The nanobody covers a patch of its target made mostly of loops and the ends of helices and strands. Much of it is glycine and other small residues, so backbone is well exposed there. A phenylalanine and a methionine add greasy surface, while a glutamate and an arginine supply charge. The target is the beta subunit of a bacterial indolepyruvate:ferredoxin oxidoreductase. The structures, and every verdict on binding below, come from a prediction model scoring its own modelled interfaces; nothing here is measured.

Target sequence: MTGGEQLIISGVGGQGILFVTRILAETAIRNGMPVMTSETHGMAQRGGVVISHLKAGEFSSPLVRPGRADGLLAMKEENIALHRHFLRPGGWIVANASRVPAGLEGHLVHVIDADALALEIGSPQAVNLILLGFALARLTDAGLFCSTHQVIATIERRLGEKGALRAASLKALRLGMERAEA

Starting nanobody, the first template: QVQLVESGGGSVQAGGSLRLSCAASGYTDNLNRMGWFRQAPGKEREGVAALLTGDGRTYYADSVKGRFTVSLDNAKNTVYLQMNSLKPEDTALYYCAASGWPRGDLLSRGYYGYWGQGTQVTVSA

Co-folded model of the target and the binder:
Amino acid sequence: MTGGEQLIISGVGGQGILFVTRILAETAIRNGMPVMTSETHGMAQRGGVVISHLKAGEFSSPLVRPGRADGLLAMKEENIALHRHFLRPGGWIVANASRVPAGLEGHLVHVIDADALALEIGSPQAVNLILLGFALARLTDAGLFCSTHQVIATIERRLGEKGALRAASLKALRLGMERAEA
Amino acid sequence: QVQLVESGGGSVQAGGSLRLSCAASGYTDNLNRMGWFRQAPGKEREGVAALLTGDGRTYYADSVKGRFTVSLDNAKNTVYLQMNSLKPEDTALYYCAASGWPRGDLLSRGYYGYWGQGTQVTVSA
Repeated sequence: MTGGEQLIISGVGGQGILFVTRILAETAIRNGMPVMTSETHGMAQRGGVVISHLKAGEFSSPLVRPGRADGLLAMKEENIALHRHFLRPGGWIVANASRVPAGLEGHLVHVIDADALALEIGSPQAVNLILLGFALARLTDAGLFCSTHQVIATIERRLGEKGALRAASLKALRLGMERAEA
Repeated sequence: QVQLVESGGGSVQAGGSLRLSCAASGYTDNLNRMGWFRQAPGKEREGVAALLTGDGRTYYADSVKGRFTVSLDNAKNTVYLQMNSLKPEDTALYYCAASGWPRGDLLSRGYYGYWGQGTQVTVSA
């Protein structure tokens, strides 16, 4: 057993899927975790749907095969139905949705209405980081491959001198983490 | 980045002892685990012994329990592998490894992204 984790990150264009993917990949690199992503190869986008494949660990190809993903991070509720076939039995789902959809027996499912939270703070583009923060905090034992501390450090390093964007990004992330604890 | 440099390899007769050292340099504050792997010719790299840098808990492959001891000198960022009662089957290229991975089996190589060049251990019958 060589170890590792495989993730699908999905949503639609404009939701910052690639930013979340880049944050997770940079977190892996900064912390000595092998990582591959497939968004650098222009993976298929159908009808505005965006998919990132992320593999942390020792892997020989960038694409997550059906039935192999440890987790699905879904920026829209509709992406659950579209991409759940990637999940292994027992894989986790963290999604931007107002309620847990039916038919997800056998998966660990957590939902947060990140659209509503983004509106409350006046930042519609905060959905992606609210969802990431929620996932990081809610999945502590079930295993997103990195920790909240590691992701925060990555955001601070990446956005360094862009103080307003950094503050907004961390605010969104922390809002998601706080809702995981409630 | 983190650099890992192994030393202390060599040849010894069965029953003998060797002590391997691995000096870590660079951004070592991000590390959560350090350990030793080995690779015999034609075989997969396998976990030997590892520790968590935070609380010092150690983990060993069954084939080396009771004979090998892994330890960490935090002040020098150096991990050691004391190898006693060596057997010909312990002959391999030994690698130091490290990562910031927060969970997962400490003896599985997929949880490590920093690797040294390796130091050869040869045990004669």

Residues are numbered sequentially along each chain. On the target, the patch runs through Thr2 to Glu5, Ile29 to Pro34, Ala56 to Glu58 and Thr140 to Gln150. The nanobody reaches it almost entirely with CDR3, helped by Asn30 in CDR1. Each trial mutates the current template, and a variant becomes the new template only if it scores better.

## Trial 1: Y111F

What happens when Tyr111, late in CDR3, loses only its hydroxyl through Y111F?

Prediction: Y111F is predicted to be strongly deleterious, and the template stays as it is. In the template, the binder's Tyr111 lies against the target's Gly3. With phenylalanine, the model no longer places the binder with confidence. The ring is kept and only a polar group goes, but the template's contacts show no role for that group, so the cause stays open.

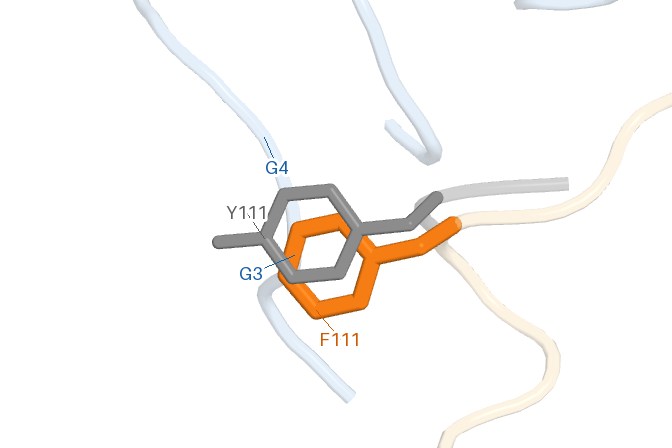
Close-up of Y111F near the target's Gly3 and Gly4, with the old side chain in gray, the new one in orange and target residues in blue. Only one of the repeated predictions is pictured each time, with dashes for its possible hydrogen bonds; a bond that most other predictions lack is treated as absent in the text.

## Trial 2: N30S/S108D

Can CDR1 take a shorter polar residue while CDR3 gains an acid, with N30S and S108D made together?

Prediction: the pair is strongly disfavored by the calculation, so the template is unchanged. Before the change, the side chain of the binder's Asn30 hydrogen-bonds to the backbone of the target's Arg30, and that of Ser108 to the backbone of Met1. The variant has no reliable modelled placement. Serine's shorter reach may cost the first bond, but the trial cannot say which mutation does the harm.

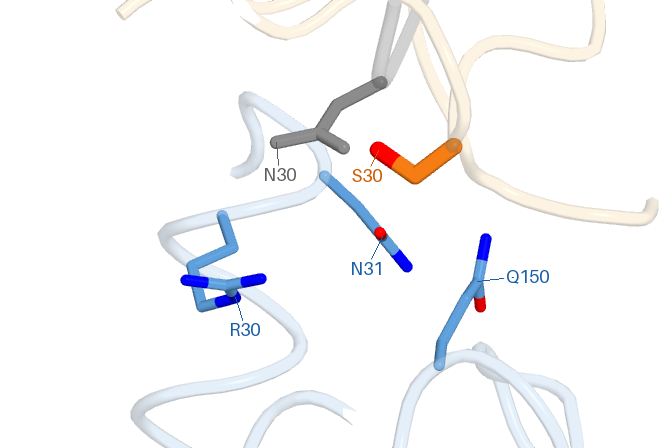
Close-up of N30S near the target's Arg30, Asn31 and Gln150.

## Trial 3: G100L/S108G

What if a CDR3 glycine gains a bulky side chain and a nearby serine loses its own, through G100L and S108G?

Prediction: predicted affinity is much lower, and the template stands. The binder's Gly100 works through its backbone, hydrogen-bonding to the backbone of the target's Asn31 and to the side chain of Gln150. Ser108 again holds the backbone of Met1. Neither set of contacts can be read with confidence in the variant. Leucine's bulk may crowd a place where glycine fits, though the loss of the serine side chain is not separated from it.

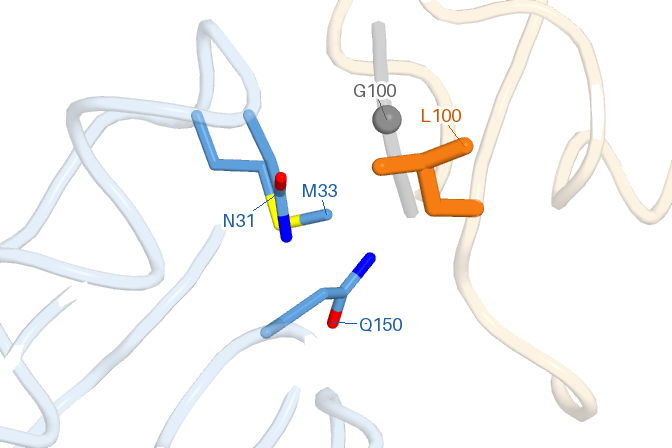
Close-up of G100L near the target's Asn31, Met33 and Gln150.

## Trial 4: P102Q

Does Pro102, in the first half of CDR3, do better as a longer, polar glutamine, P102Q?

Prediction: P102Q underperforms the template in silico, by a plain margin, and is not kept. The new glutamine still rests on the target's Phe145 and Cys146 and even adds a hydrogen bond to Gln150. The pose shifts, however. The binder's Arg103 loses its hydrogen bonds to the backbone of Thr140 and Leu144, and Asn30 trades its bond to the backbone of Arg30 for contacts with Asn31 and Gln150. The new polar contact probably does not repay what the shift gives up.

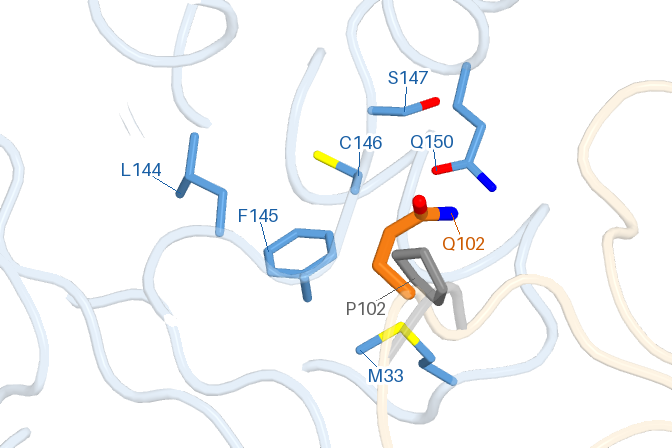
Close-up of P102Q near the target's Met33, Leu144, Phe145, Cys146, Ser147 and Gln150.

## Trial 5: Y114K

Tyr114 sits near the end of CDR3. What does a flexible, positively charged lysine do there, as Y114K?

Prediction: Y114K is favored by the calculation and enters the template. Tyrosine and lysine both lie against the target's Gly32, so the direct contact hardly changes. What appears is a neighboring one: the side chain of the binder's Ser99 now hydrogen-bonds to the backbone of Gly32. That added bond may account for part of the gain, since the lysine itself makes no new listed contact.

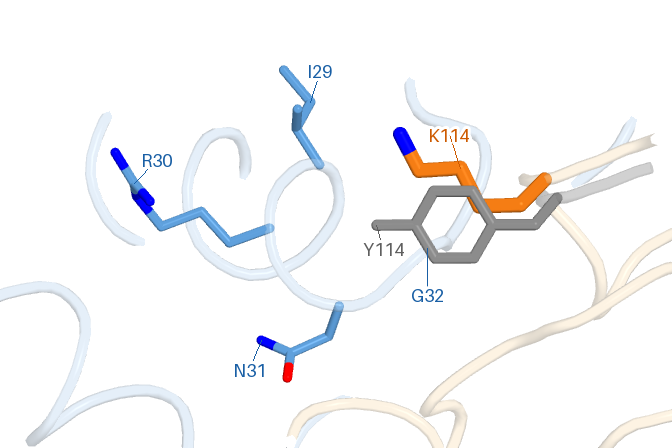
Close-up of Y114K near the target's Ile29, Arg30, Asn31 and Gly32.

## Trial 6: R57S/S108Q

What follows when Arg57 in CDR2 becomes a small neutral serine and Ser108 in CDR3 a longer glutamine, as R57S and S108Q?

Prediction: the double mutant is superior by the score, and both mutations join the template. Residue 57 has no steady contact with the target before or after. At 108, the serine touches Thr2 and bonds to the backbone of Met1, whereas the glutamine lies on Thr2 and Gly3 and its side chain bonds to the backbone of Gly3. Glutamine's extra length plausibly widens the contact, but the two mutations are never tested apart, so the credit remains shared.

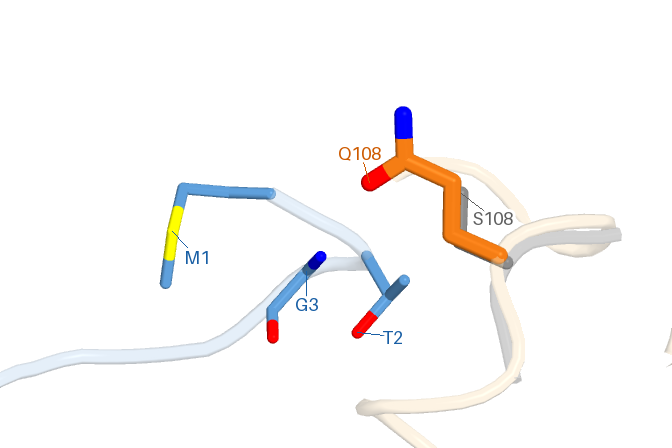
Close-up of S108Q near the target's Met1, Thr2 and Gly3.

## Trial 7: R109Q/K114A

Can CDR3 give up two positive charges at once, through R109Q and K114A?

Prediction: this variant falls far below the template in predicted affinity and is dropped. In the template, the binder's Arg109 forms a salt bridge with the target's Glu58 and also touches Thr2, while Lys114 rests on Gly32. No confident arrangement survives the change. A neutral glutamine cannot keep the salt bridge, which is a likely part of the loss, although trimming Lys114 may contribute too.

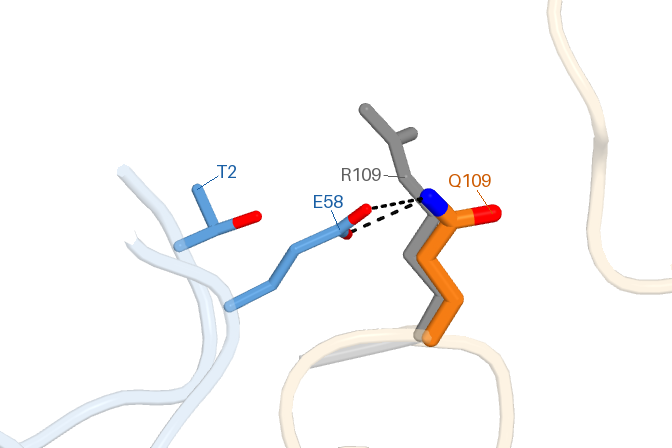
Close-up of R109Q near the target's Thr2 and Glu58.

## Trial 8: S99Y/W101Y

How does the early part of CDR3 fare with two tyrosines, one replacing a small serine and one a larger tryptophan, as S99Y and W101Y?

Prediction: the pair is predicted to be highly deleterious, leaving the template in place. The binder's Trp101 covers the target's Gly4, Met33, Ala56, Gly57 and Phe145, the broadest contact in the interface, and Ser99 bonds to the backbone of Gly32. The model loses its confident pose. Tyrosine is aromatic but smaller than tryptophan, so it may fill this site less well; the bulk added at 99 is an equally open explanation.

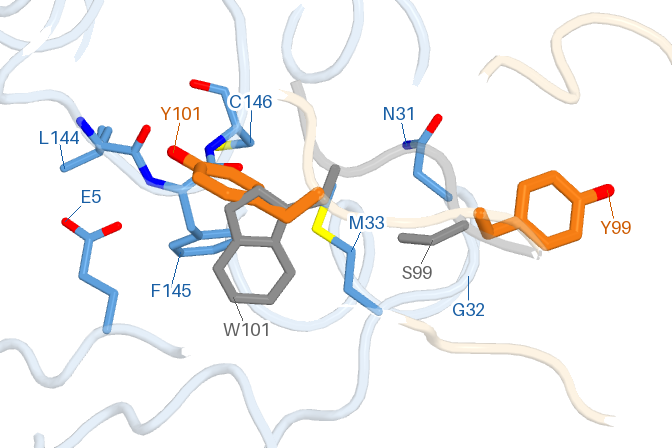
Close-up of W101Y and S99Y, the variant laid onto the earlier design's pose, near target residues including Gly32, Met33, Leu144, Phe145 and Cys146.

## Trial 9: Y111P

What if Tyr111 gives up its aromatic ring altogether for a compact proline, Y111P?

Prediction: Y111P is predicted to be neutral, so the template keeps its tyrosine. Proline still touches the target's Gly3. Around it, the binder's Arg109 gains a backbone-to-backbone hydrogen bond with Thr2, while Trp101 leaves Gly57 and Gln108 drops its bond to the backbone of Gly3. These gains and losses may simply offset each other.

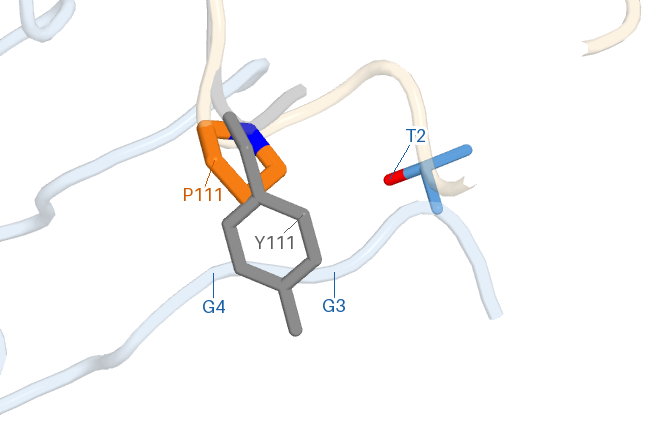
Close-up of Y111P near the target's Thr2, Gly3 and Gly4.

## Trial 10: L31S/G113N

Will the binder tolerate a polar serine in CDR1 and a side chain on a late CDR3 glycine, with L31S and G113N?

Prediction: the combination ranks far lower in silico, and nothing is carried forward. The binder's Leu31 only grazes the target's Asn31, but Gly113 shares a backbone-to-backbone hydrogen bond with Gly32. The variant has no trustworthy pose. Asparagine's added bulk may disturb that close backbone pairing, yet L31S is not excluded as a cause.

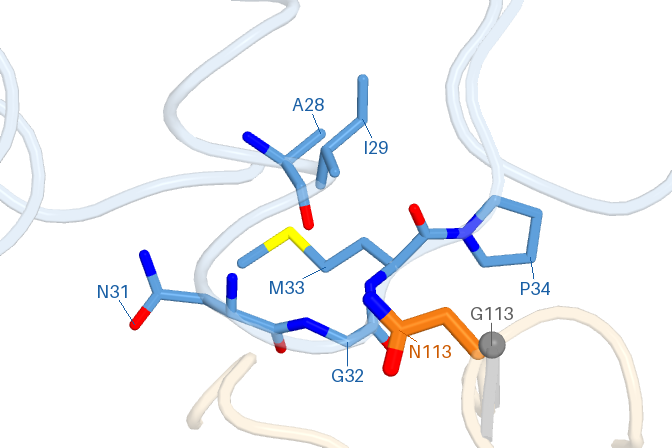
Close-up of G113N, the variant laid onto the earlier design's pose, near target residues including Ile29, Asn31, Gly32, Met33 and Pro34.

## Trial 11: P102T

Pro102 is tested again. Is a small, branched, partly polar threonine acceptable, as P102T?

Prediction: P102T is inferior by the score, by a large margin, and the template keeps its proline. That proline lies against the target's Phe145 and Cys146, and with threonine the model cannot settle on a placement. Threonine's hydroxyl may suit this greasy spot poorly, in line with the weaker showing of the polar P102Q.

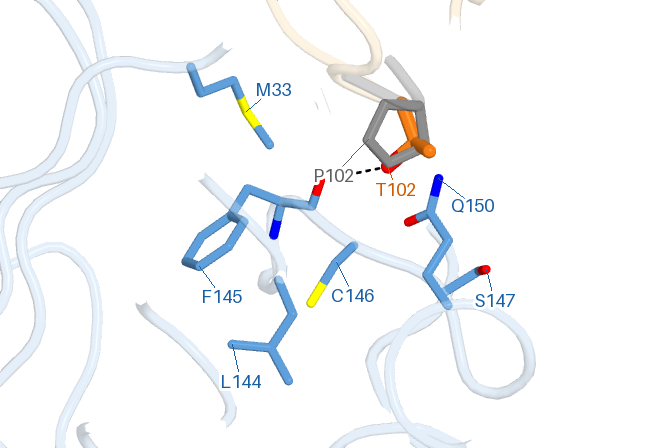
Close-up of P102T near the target's Met33, Leu144, Phe145, Cys146, Ser147 and Gln150.

## Trial 12: A98N

What does a larger, polar asparagine do at Ala98, where CDR3 begins, as A98N?

Prediction: A98N is predicted to be severely deleterious, and the template holds. The binder's Ala98 makes only marginal contact with the target's Gly32, so lost contact at this residue explains little. Since the pose is no longer confident, the added size and polarity may instead upset the loop from within, but the contacts cannot confirm it.

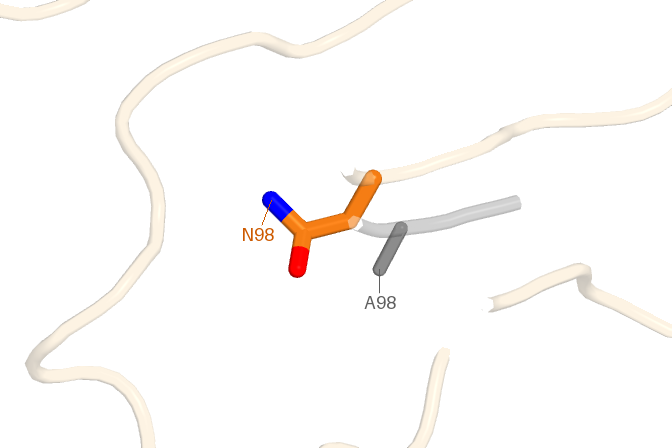
Close-up of A98N, with no target residue close enough to be drawn.

## Trial 13: Y112L

Can a greasy but non-aromatic leucine stand in for Tyr112 in CDR3, as Y112L?

Prediction: predicted affinity is far lower with Y112L, which is set aside. The binder's Tyr112 merely skims the target's Gly32 and Pro34, yet replacing it removes any confident pose. Leucine lacks both the ring and the hydroxyl, and either may matter to the shape of the loop; the slight target contact does not explain so large a drop.

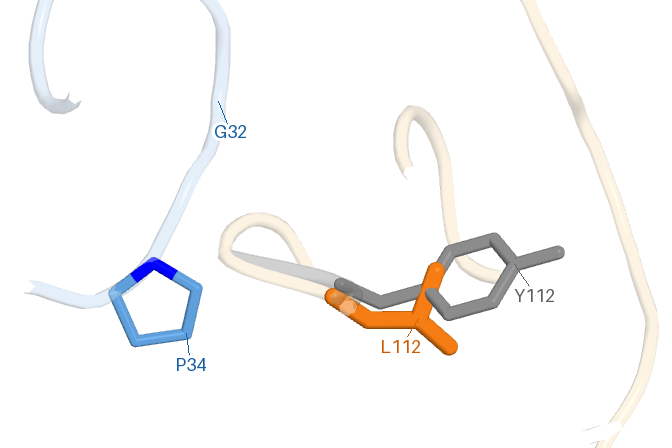
Close-up of Y112L, the variant laid onto the earlier design's pose, near the target's Gly32 and Pro34.

## Trial 14: R109Q/Y112T

What if R109Q returns, this time beside a small polar threonine at the neighboring tyrosine site, Y112T?

Prediction: the calculation strongly disfavors the pair, and the template remains. The binder's Arg109 has its salt bridge with the target's Glu58 and its contact with Thr2 to lose, and Tyr112 its light touch on Gly32 and Pro34. No dependable pose remains. Losing the positive charge opposite Glu58 is again a plausible factor, but Y112T could be enough by itself.

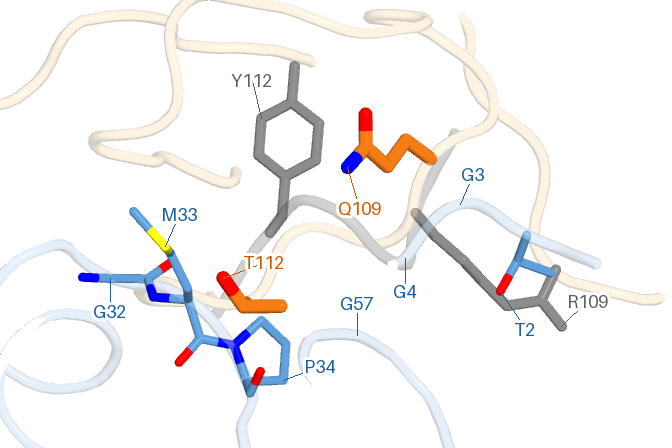
Close-up of R109Q and Y112T, the variant laid onto the earlier design's pose, near target residues including Thr2, Gly3, Gly32, Pro34 and Gly57.

## Trial 15: Y111F

Y111F first met a different template. Does it behave differently now that Gln108 and Lys114 are present?

Prediction: it still underperforms the template by a wide margin and is rejected. This time the phenylalanine is seen touching the target's Gly3, as tyrosine does. The losses lie beside it: the binder's Gln108 gives up both its packing on Gly3 and its bond to that residue's backbone, and Arg109 moves off Thr2. Weaker neighboring contacts may explain the drop, though not why removing one hydroxyl should cause them.

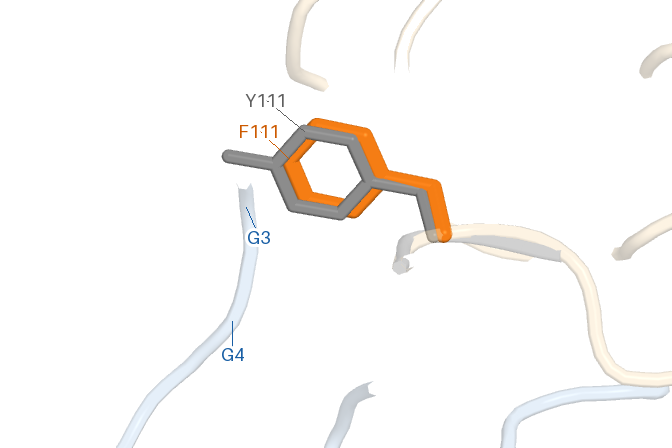
Close-up of Y111F near the target's Gly3 and Gly4.

## Trial 16: N30S/P102F

Would a large aromatic at 102 suit the interface, combined with a shorter CDR1 side chain, as P102F and N30S?

Prediction: the double mutant is predicted to be markedly deleterious, so the template does not change. The binder's Asn30 bonds to the backbone of the target's Arg30 and touches Asn31, and Pro102 covers Phe145 and Cys146. Neither arrangement is recovered with confidence. Phenylalanine is greasy enough for the site but may be too large, while N30S remains a possible culprit.

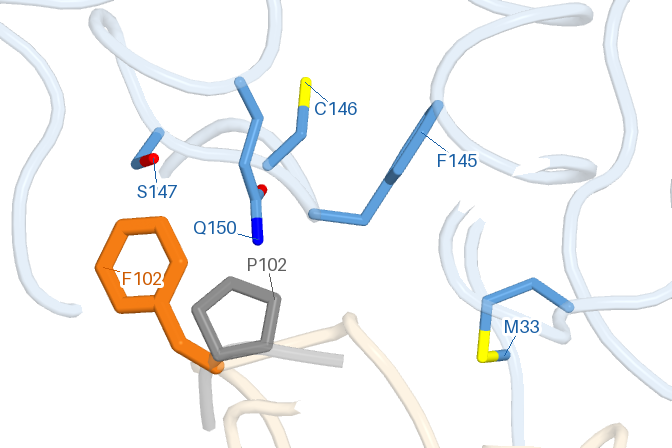
Close-up of P102F near the target's Met33, Phe145, Cys146, Ser147 and Gln150.

## Trial 17: Y111V

Does a small, branched, greasy valine work at position 111, as Y111V?

Prediction: Y111V is disfavored by the calculation, plainly though not drastically, and the template keeps Tyr111. Valine still touches the target's Gly3. Elsewhere the binder's Trp101 gains Glu5 but leaves Gly57, Gly110 gains a backbone-to-backbone bond with Glu58, Pro102 moves off Cys146, and Gln108 loses its bond to the backbone of Gly3. Y111P shares two of these losses without a penalty, so the retreat of Pro102 may be what tips the balance.

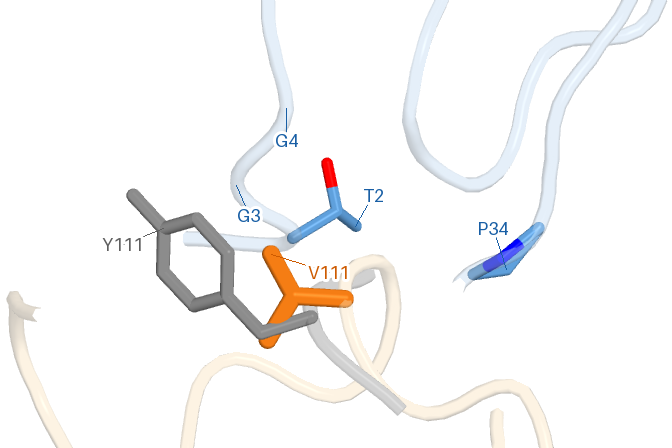
Close-up of Y111V near the target's Thr2, Gly3, Gly4 and Pro34.

## The best design

The best design is the last template, which carries R57S, S108Q and Y114K. It far outperforms the starting nanobody in silico, and its modelled interface is confident.

Final sequence: QVQLVESGGGSVQAGGSLRLSCAASGYTDNLNRMGWFRQAPGKEREGVAALLTGDGSTYYADSVKGRFTVSLDNAKNTVYLQMNSLKPEDTALYYCAASGWPRGDLLQRGYYGKWGQGTQVTVSA

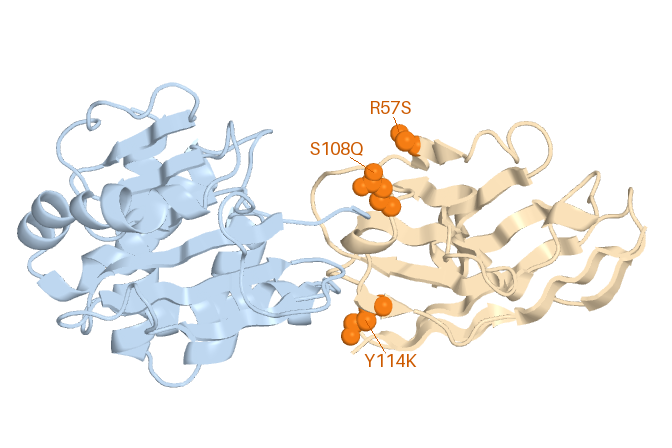
The whole final complex, with the target in pale blue, the binder in pale orange and the side chains that differ from the start as orange spheres.

## What this target wants from a binder

The predictions favor a CDR3 that fits closely against the target's exposed backbone. Trp101 offers the broadest contact, over Gly4, Met33, Ala56, Gly57 and Phe145, and a large aromatic looks right there, although W101Y is tested only alongside S99Y. Next to it, position 102 favors a compact, greasy proline over Phe145 and Cys146. Glutamine and threonine both score worse alone, and phenylalanine fails in company with N30S.

Position 109 appears to want a positive charge facing Glu58, since both variants with R109Q fall far, each with a second mutation. Position 114 accepts lysine better than tyrosine. At 108, a long polar glutamine reaching Thr2 and Gly3 is favored, with the credit shared with R57S. Its bond to Gly3 is not clearly essential, because Y111P loses it at no predicted cost.

Gly100 and Gly113 pair with the target through their backbones and are best left without side chains, a caution drawn from double mutants only. Asn30 also seems worth keeping, on similarly mixed evidence. Ala98 and Tyr112 barely meet the target, yet single mutations there are costly, so light contact is no license to change a residue. Position 111 follows no simple rule: proline matches tyrosine, valine is worse and phenylalanine far worse, so neither the ring nor the hydroxyl alone explains the pattern.